The target is subunit C of excinuclease ABC, a DNA repair protein, from Sphingomonadales. The sequence may cover just one domain.

Target sequence: MRGGWTYIMTNKPRGVLYVGVTSSLHARVDQHRRGVGSDFCRQYNLRRLVLVERHDHITEAIAREKAIKAWKREWKIRLIEEANPEWRDLFDLTV

The target site combines strand residues W5, V50, L51, V52 and R54, helix residues A83, L90, L93 and T94, and loop residues N84, P85, E86, R88 and V95.

The binder is a nanobody with this starting sequence: DVQLQASGGGSVQAGGSLRLSCVASQNITTFLFMGWYRQVPGSQRERVALILNKVIFYAGSVEGRFTISRDNAKNSIYLQMNNLKPEDSAVYYCRAGRSTDYWGQGTQVTVSS

The predicted pose of the binder on its target:
Amino acid sequence: MRGGWTYIMTNKPRGVLYVGVTSSLHARVDQHRRGVGSDFCRQYNLRRLVLVERHDHITEAIAREKAIKAWKREWKIRLIEEANPEWRDLFDLTV
Amino acid sequence: DVQLQASGGGSVQAGGSLRLSCVASQNITTFLFMGWYRQVPGSQRERVALILNKVIFYAGSVEGRFTISRDNAKNSIYLQMNNLKPEDSAVYYCRAGRSTDYWGQGTQVTVSS
């Protein structure tokens, strides 16, 4: 069974956050960046990938995505900044 | 300024193994990512393996044969290359960064059939 990815998109450091899950990270994030992914990412111009987590099973990634979605905004920001303090766009590293 | 020194390349018969090393001039725990790329003449560098925080990416062509690892005490990352194939022949480069990316000098890997 293929694993899964839990990820976070934003428009700018400490900006609007979108938490997602996918089995195909590069392709799904590319859709968001082109404005043909989620309506939310299109509406807020969320093109920057700032957090990536891999799970061996997609069900674990889904559970993680649901958990993070329920967190306070400051907890999501802390998670991002612990891993990626400069909010660097990670998209080209995932290829 | 950060310097990365790659070493461990050489010539080996198909099926053989090599271990590449990349030593950094600063504490590697300050990097967002570290990894290995390779290039054959006339082509763009391609990602072979990358550590991005706790996440590891491998190129599909090397998965199961190559293992990236790190040793924070030695400021080093490694690429263990097993079951080498002629297609793995290339110059291998280490790369690391946070806001700015740094590249090591290449180390040649040559795999004969």

All structures and binding effects here are computed predictions, not laboratory measurements. Numbering runs sequentially along each chain and follows no antibody scheme. Each design mutates the running best, initially the starting nanobody, and replaces it only if predicted binding improves.

## Design 1

Q: What does R98N do in the binder's CDR3?

A: Predicted binding is reduced. R98 rests against target E86 and makes a backbone hydrogen bond to target R88, whereas the mutant has no reliable placement. Shorter, neutral asparagine probably suits the acidic E86 less well.

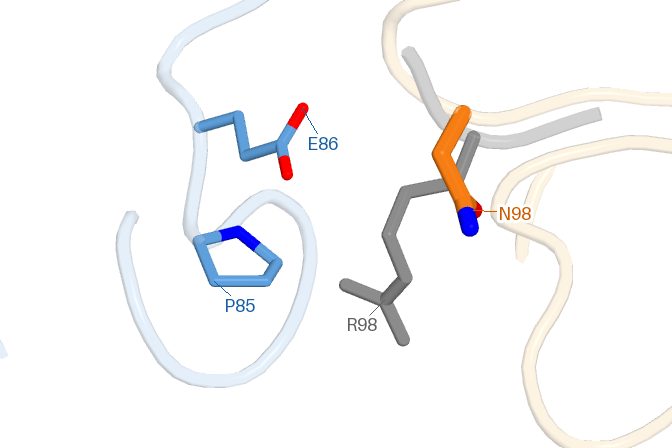
R98N near target P85 and E86, with the old side chain gray, the new one orange and target residues blue. The close-ups each come from a single predicted structure, whose polar contacts are dashed; the text follows the consensus of the predictions, so the two can differ.

## Design 2

Q: How does L32A in CDR1 fare with S99G in CDR3?

A: Predicted binding is much weaker. L32 lies against target N84, R88 and L90, and S99 hydrogen-bonds to target E86. With both trimmed, no convincing complex emerges. Lost packing or a looser CDR3 could be responsible.

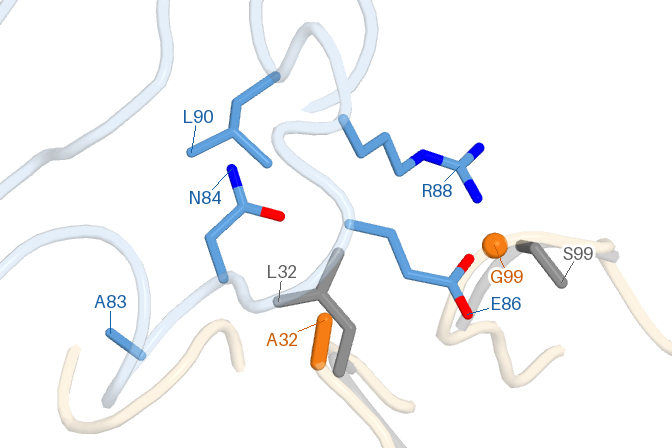
L32A and S99G with target A83, N84, E86, R88 and L90.

## Design 3

Q: What about S99A alone?

A: Predicted binding is essentially unchanged, so S99 stays. Alanine gives up serine's hydrogen bonds to target E86 and only grazes E86 and R88, suggesting that those bonds contribute little.

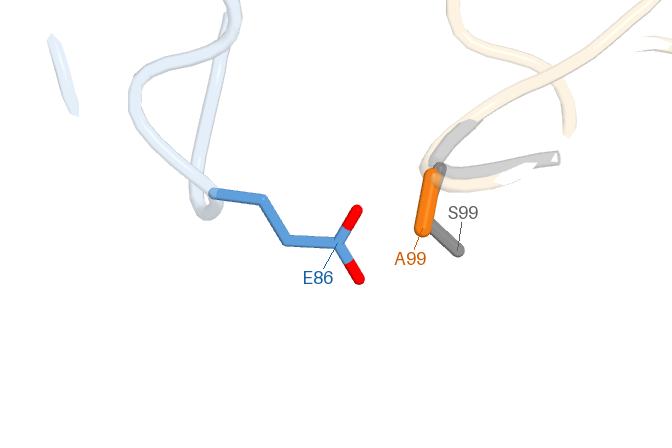
S99A beside target E86.

## Design 4

Q: What follows from F33E in CDR1 plus F57Y in CDR2?

A: Predicted binding falls sharply. F33 contacts target L93, and F57 contacts target W5 and T94, but the mutant cannot be placed with confidence. A charge beside nonpolar L93 is a plausible cause, though tyrosine's added hydroxyl may also matter.

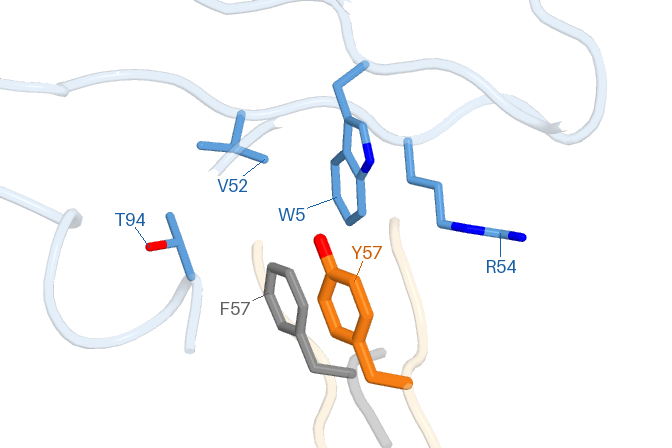
F57Y with target W5, V52, R54 and T94.

## Design 5

Q: How does L52F in CDR2 perform?

A: Predicted binding is weaker. Leucine touches target L90 and L93, while phenylalanine touches V52 and L90. Binder R95 gains a salt bridge to target D92, but S99 loses a hydrogen bond to target E86. The rigid ring may fit less comfortably against the helix.

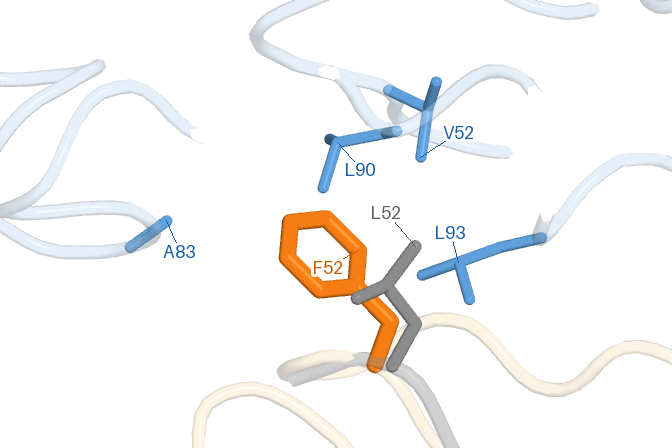
L52F among target V52, A83, L90 and L93.

## Design 6

Q: What happens when F33R accompanies L50Q in CDR2?

A: Predicted binding is greatly reduced. Both original side chains press on target L93, and their replacements yield no dependable pose. Charged and polar groups probably cover that leucine poorly, although the two effects cannot be separated.

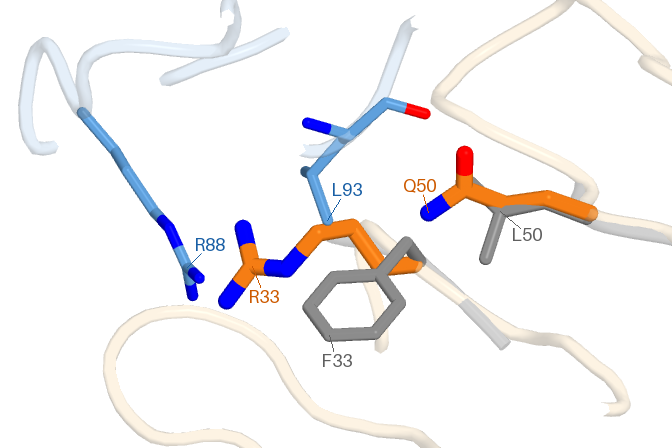
F33R and L50Q, overlaid on the earlier design's pose, with target R88 and L93.

## Design 7

Q: And F33A with D101L in CDR3?

A: Predicted binding is far weaker. The pair removes both the ring against target L93 and the salt bridge to target R88, leaving the binder's position uncertain. Either loss could explain the result.

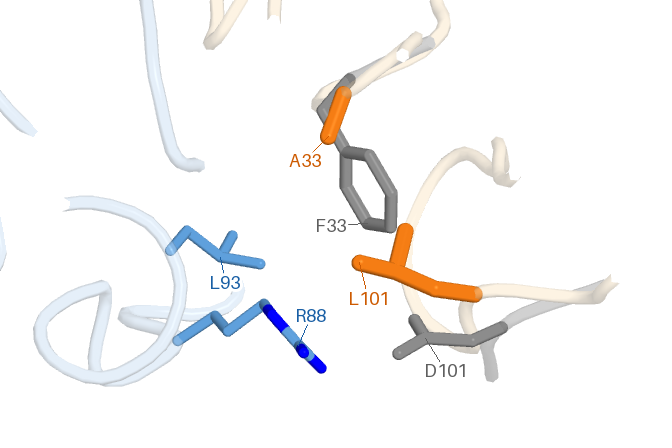
D101L and F33A beside target R88 and L93.

## Design 8

Q: What is the effect of L32I with F57M?

A: Predicted binding is improved, and this becomes the running best. I32 keeps target N84 and R88 but leaves L90, while M57 keeps target W5 but leaves T94. Binder V55 gains contact with target V52, and S99 loses its backbone hydrogen bond to target E86. Both mutations preserve nonpolar character, but the contacts do not clearly explain the gain, and neither can be credited alone.

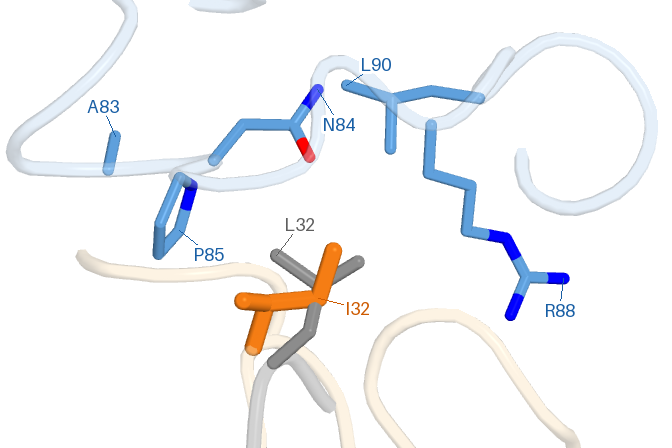
L32I with target A83, N84, P85, R88 and L90.

## Design 9

Q: What does N53L do in CDR2?

A: Predicted binding is stronger, and L53 is carried forward. Asparagine meets only target A83, whereas leucine reaches L51, V52, A83 and L90. Neighbouring binder L52 also gains contact with target L93. Leucine appears to fill a hydrophobic pocket between strand and helix residues.

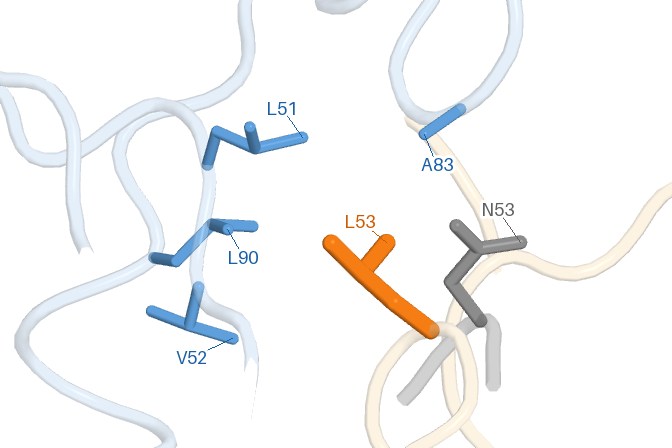
N53L among target L51, V52, A83 and L90.

## Design 10

Q: How does I32L fare with K54D in CDR2?

A: Predicted binding drops steeply. In the running best I32 touches only target R88. Leucine adds N84 and L90, while binder L53 loses L90. Position 54 has no lasting target contact before or after. Competition for L90 or the charge reversal might contribute, but the cause is unresolved.

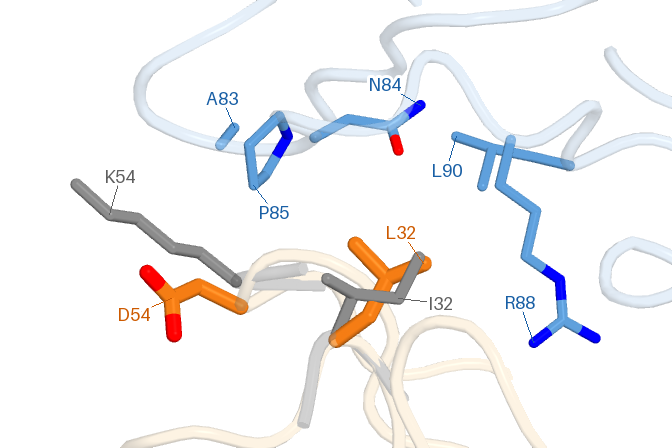
I32L and K54D with target A83, N84, P85, R88 and L90.

## Design 11

Q: What comes of D101W?

A: Predicted binding is much weaker. D101 forms a salt bridge with target R88, and the tryptophan variant has no trustworthy pose. The charge pairing likely matters, though added bulk may also interfere.

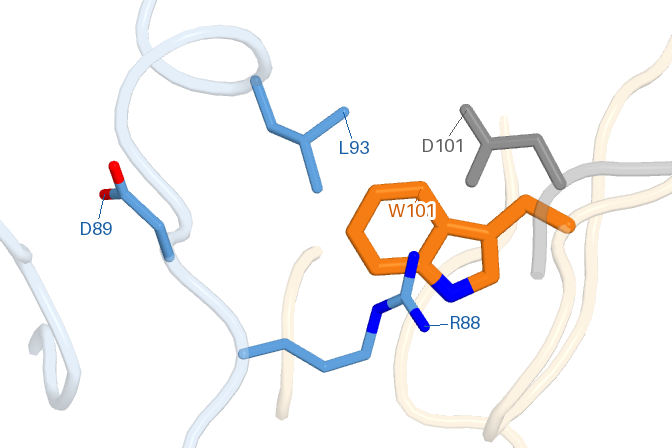
D101W near target R88, D89 and L93.

## Design 12

Q: How does L53S compare with the running best?

A: It reduces predicted binding. Leucine spans target L51, V52, A83 and L90, while serine merely brushes A83. A small polar side chain presumably leaves the pocket unfilled.

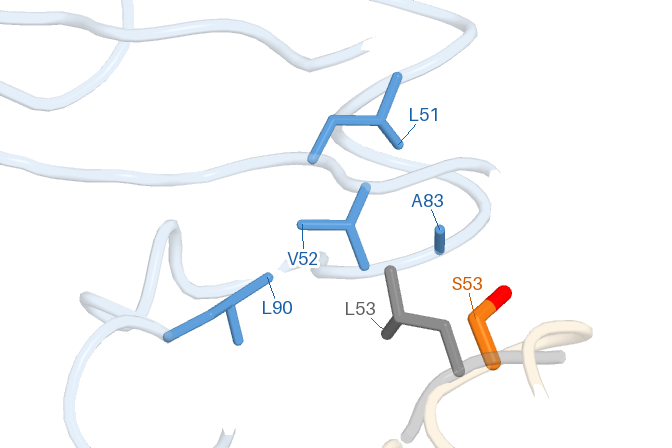
L53S with target L51, V52, A83 and L90.

## Design 13

Q: What about L52A together with T100S in CDR3?

A: Predicted binding is sharply reduced. L52 sits against target V52 and L93, T100 only skims target R88, and the mutant's placement is unreliable. Losing leucine's packing seems the likelier cause, but this pair cannot establish that.

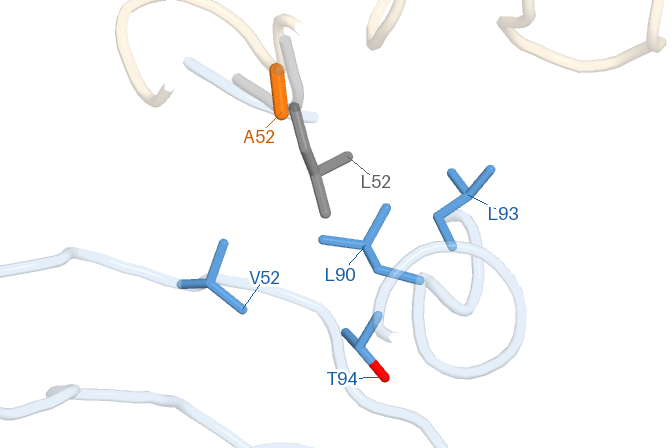
L52A, overlaid on the earlier design's pose, with target V52, L90, L93 and T94.

## Design 14

Q: What happens with L53P?

A: Predicted binding is far weaker. Of leucine's partners, proline retains only target A83. The binder shifts, with L52 losing target V52 and L93, and R98 losing target P85. Proline's constrained backbone may distort CDR2 while also leaving the pocket underfilled.

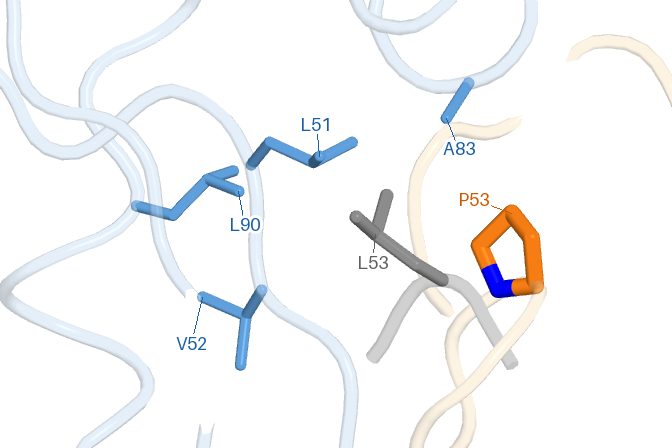
L53P beside target L51, V52, A83 and L90.

## Design 15

Q: What does R98L change?

A: Predicted binding is reduced. In the running best, R98 lies against target P85 and E86 and forms a salt bridge with E86. Leucine keeps P85 and the backbone hydrogen bond to target R88 but loses E86, while binder I32 gains target N84. Together with R98N, this suggests that the positive charge is useful.

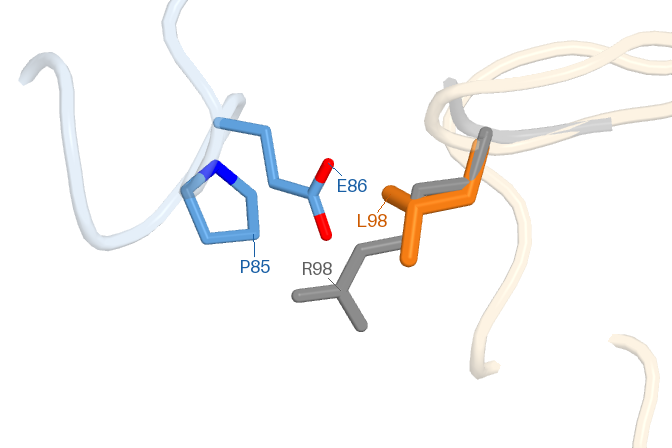
R98L near target P85 and E86.

## Design 16

Q: How does L53E perform?

A: Predicted binding weakens greatly. Leucine's fit against target L51, V52, A83 and L90 gives way to an uncertain complex. Burying a carboxylate among those nonpolar side chains would probably be costly.

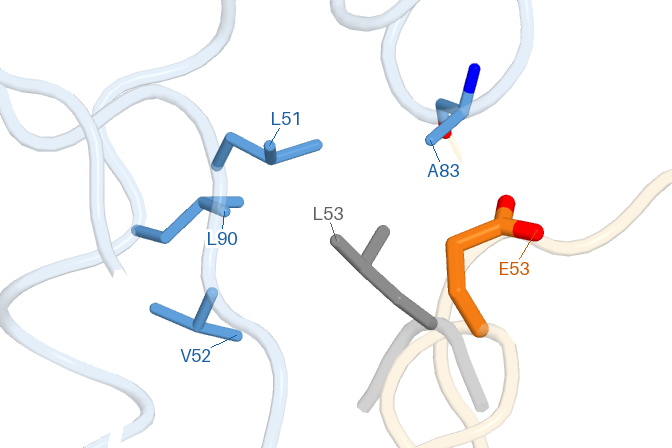
L53E among target L51, V52, A83 and L90.

## Design 17

Q: What is the effect of L50V?

A: Predicted binding is weaker. Position 50 trades target L93 for V95, and framework R47 moves its hydrogen bonds from the backbone of target L93 and V95 to that of D92 and T94. Binder M57 gains target T94, while F33 loses target R88. Valine may be too short to cover L93.

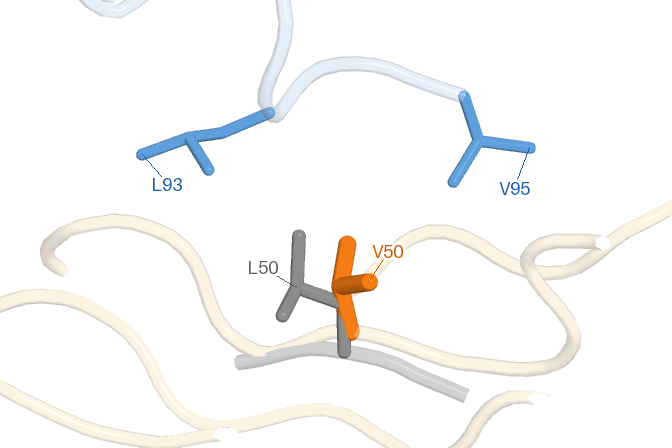
L50V beside target L93 and V95.

## Design 18

Q: What does V55A do in CDR2?

A: Predicted binding is improved, so A55 joins the running best. Valine contacts target W5, V52, E53 and R54, while alanine keeps only W5. Contacts alone do not explain the gain, though a smaller side chain might relieve crowding against the strands.

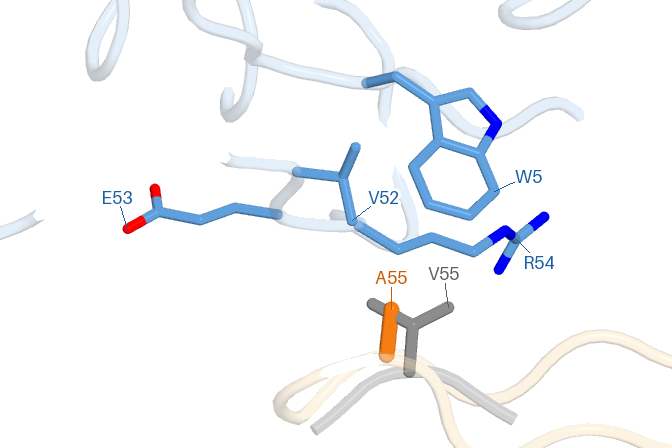
V55A with target W5, V52, E53 and R54.

## Design 19

Q: How does F33E fare with S99N?

A: Predicted binding is greatly reduced. F33 rests on target L93, S99 has only glancing contact with target E86 and R88, and no credible pose results after mutation. Since S99A is tolerated, glutamate is the likelier cause, although it is never tested alone.

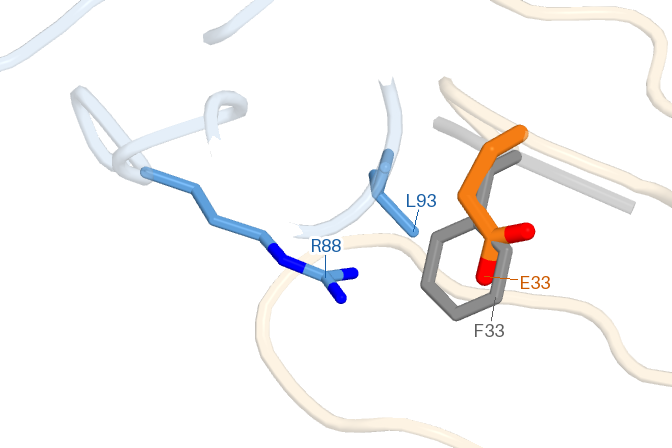
F33E near target R88 and L93.

## The overall best

Design 18 is the best, carrying L32I, N53L, V55A and F57M. Its predicted binding is much stronger than the starting nanobody's, and its interface is modelled with confidence.

Final sequence: DVQLQASGGGSVQAGGSLRLSCVASQNITTFIFMGWYRQVPGSQRERVALILLKAIMYAGSVEGRFTISRDNAKNSIYLQMNNLKPEDSAVYYCRAGRSTDYWGQGTQVTVSS

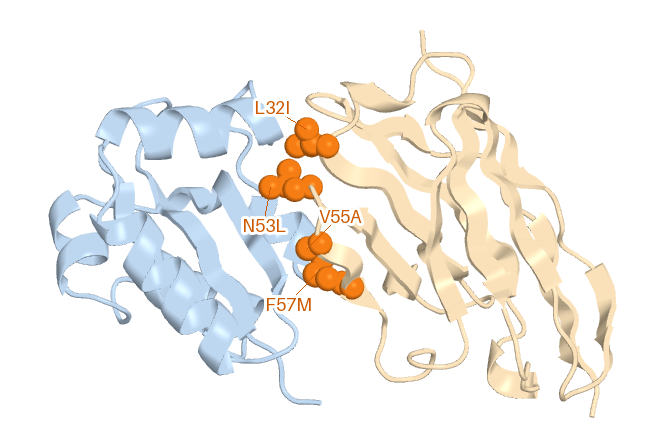
The final complex, with the target pale blue, the binder pale orange and side chains that differ from the start as orange spheres.

## What this target wants

The predictions favor a hydrophobic core built around CDR2, with leucines at binder positions 50, 52 and 53. L50 covers target L93, L52 meets target V52, L90 and L93, and L53 fills the pocket formed by target L51, V52, A83 and L90. Binder F33 also covers L93 and seems worth keeping, although it is only ever changed alongside another residue.

Around this core, the predictions prefer alanine to valine at binder position 55, beside target W5. I32 and M57 are favored as a pair, the first against target N84 and R88 and the second against W5 and, in the final model, T94. In CDR3, complementary charges are favored: binder R98 for target E86, and binder D101 for target R88. The hydrogen bonds of S99 appear dispensable.

The predictions argue against polar residues, negative charge or proline at 53, phenylalanine at 52, shortening the core leucines, and removing the charge at 98 or 101.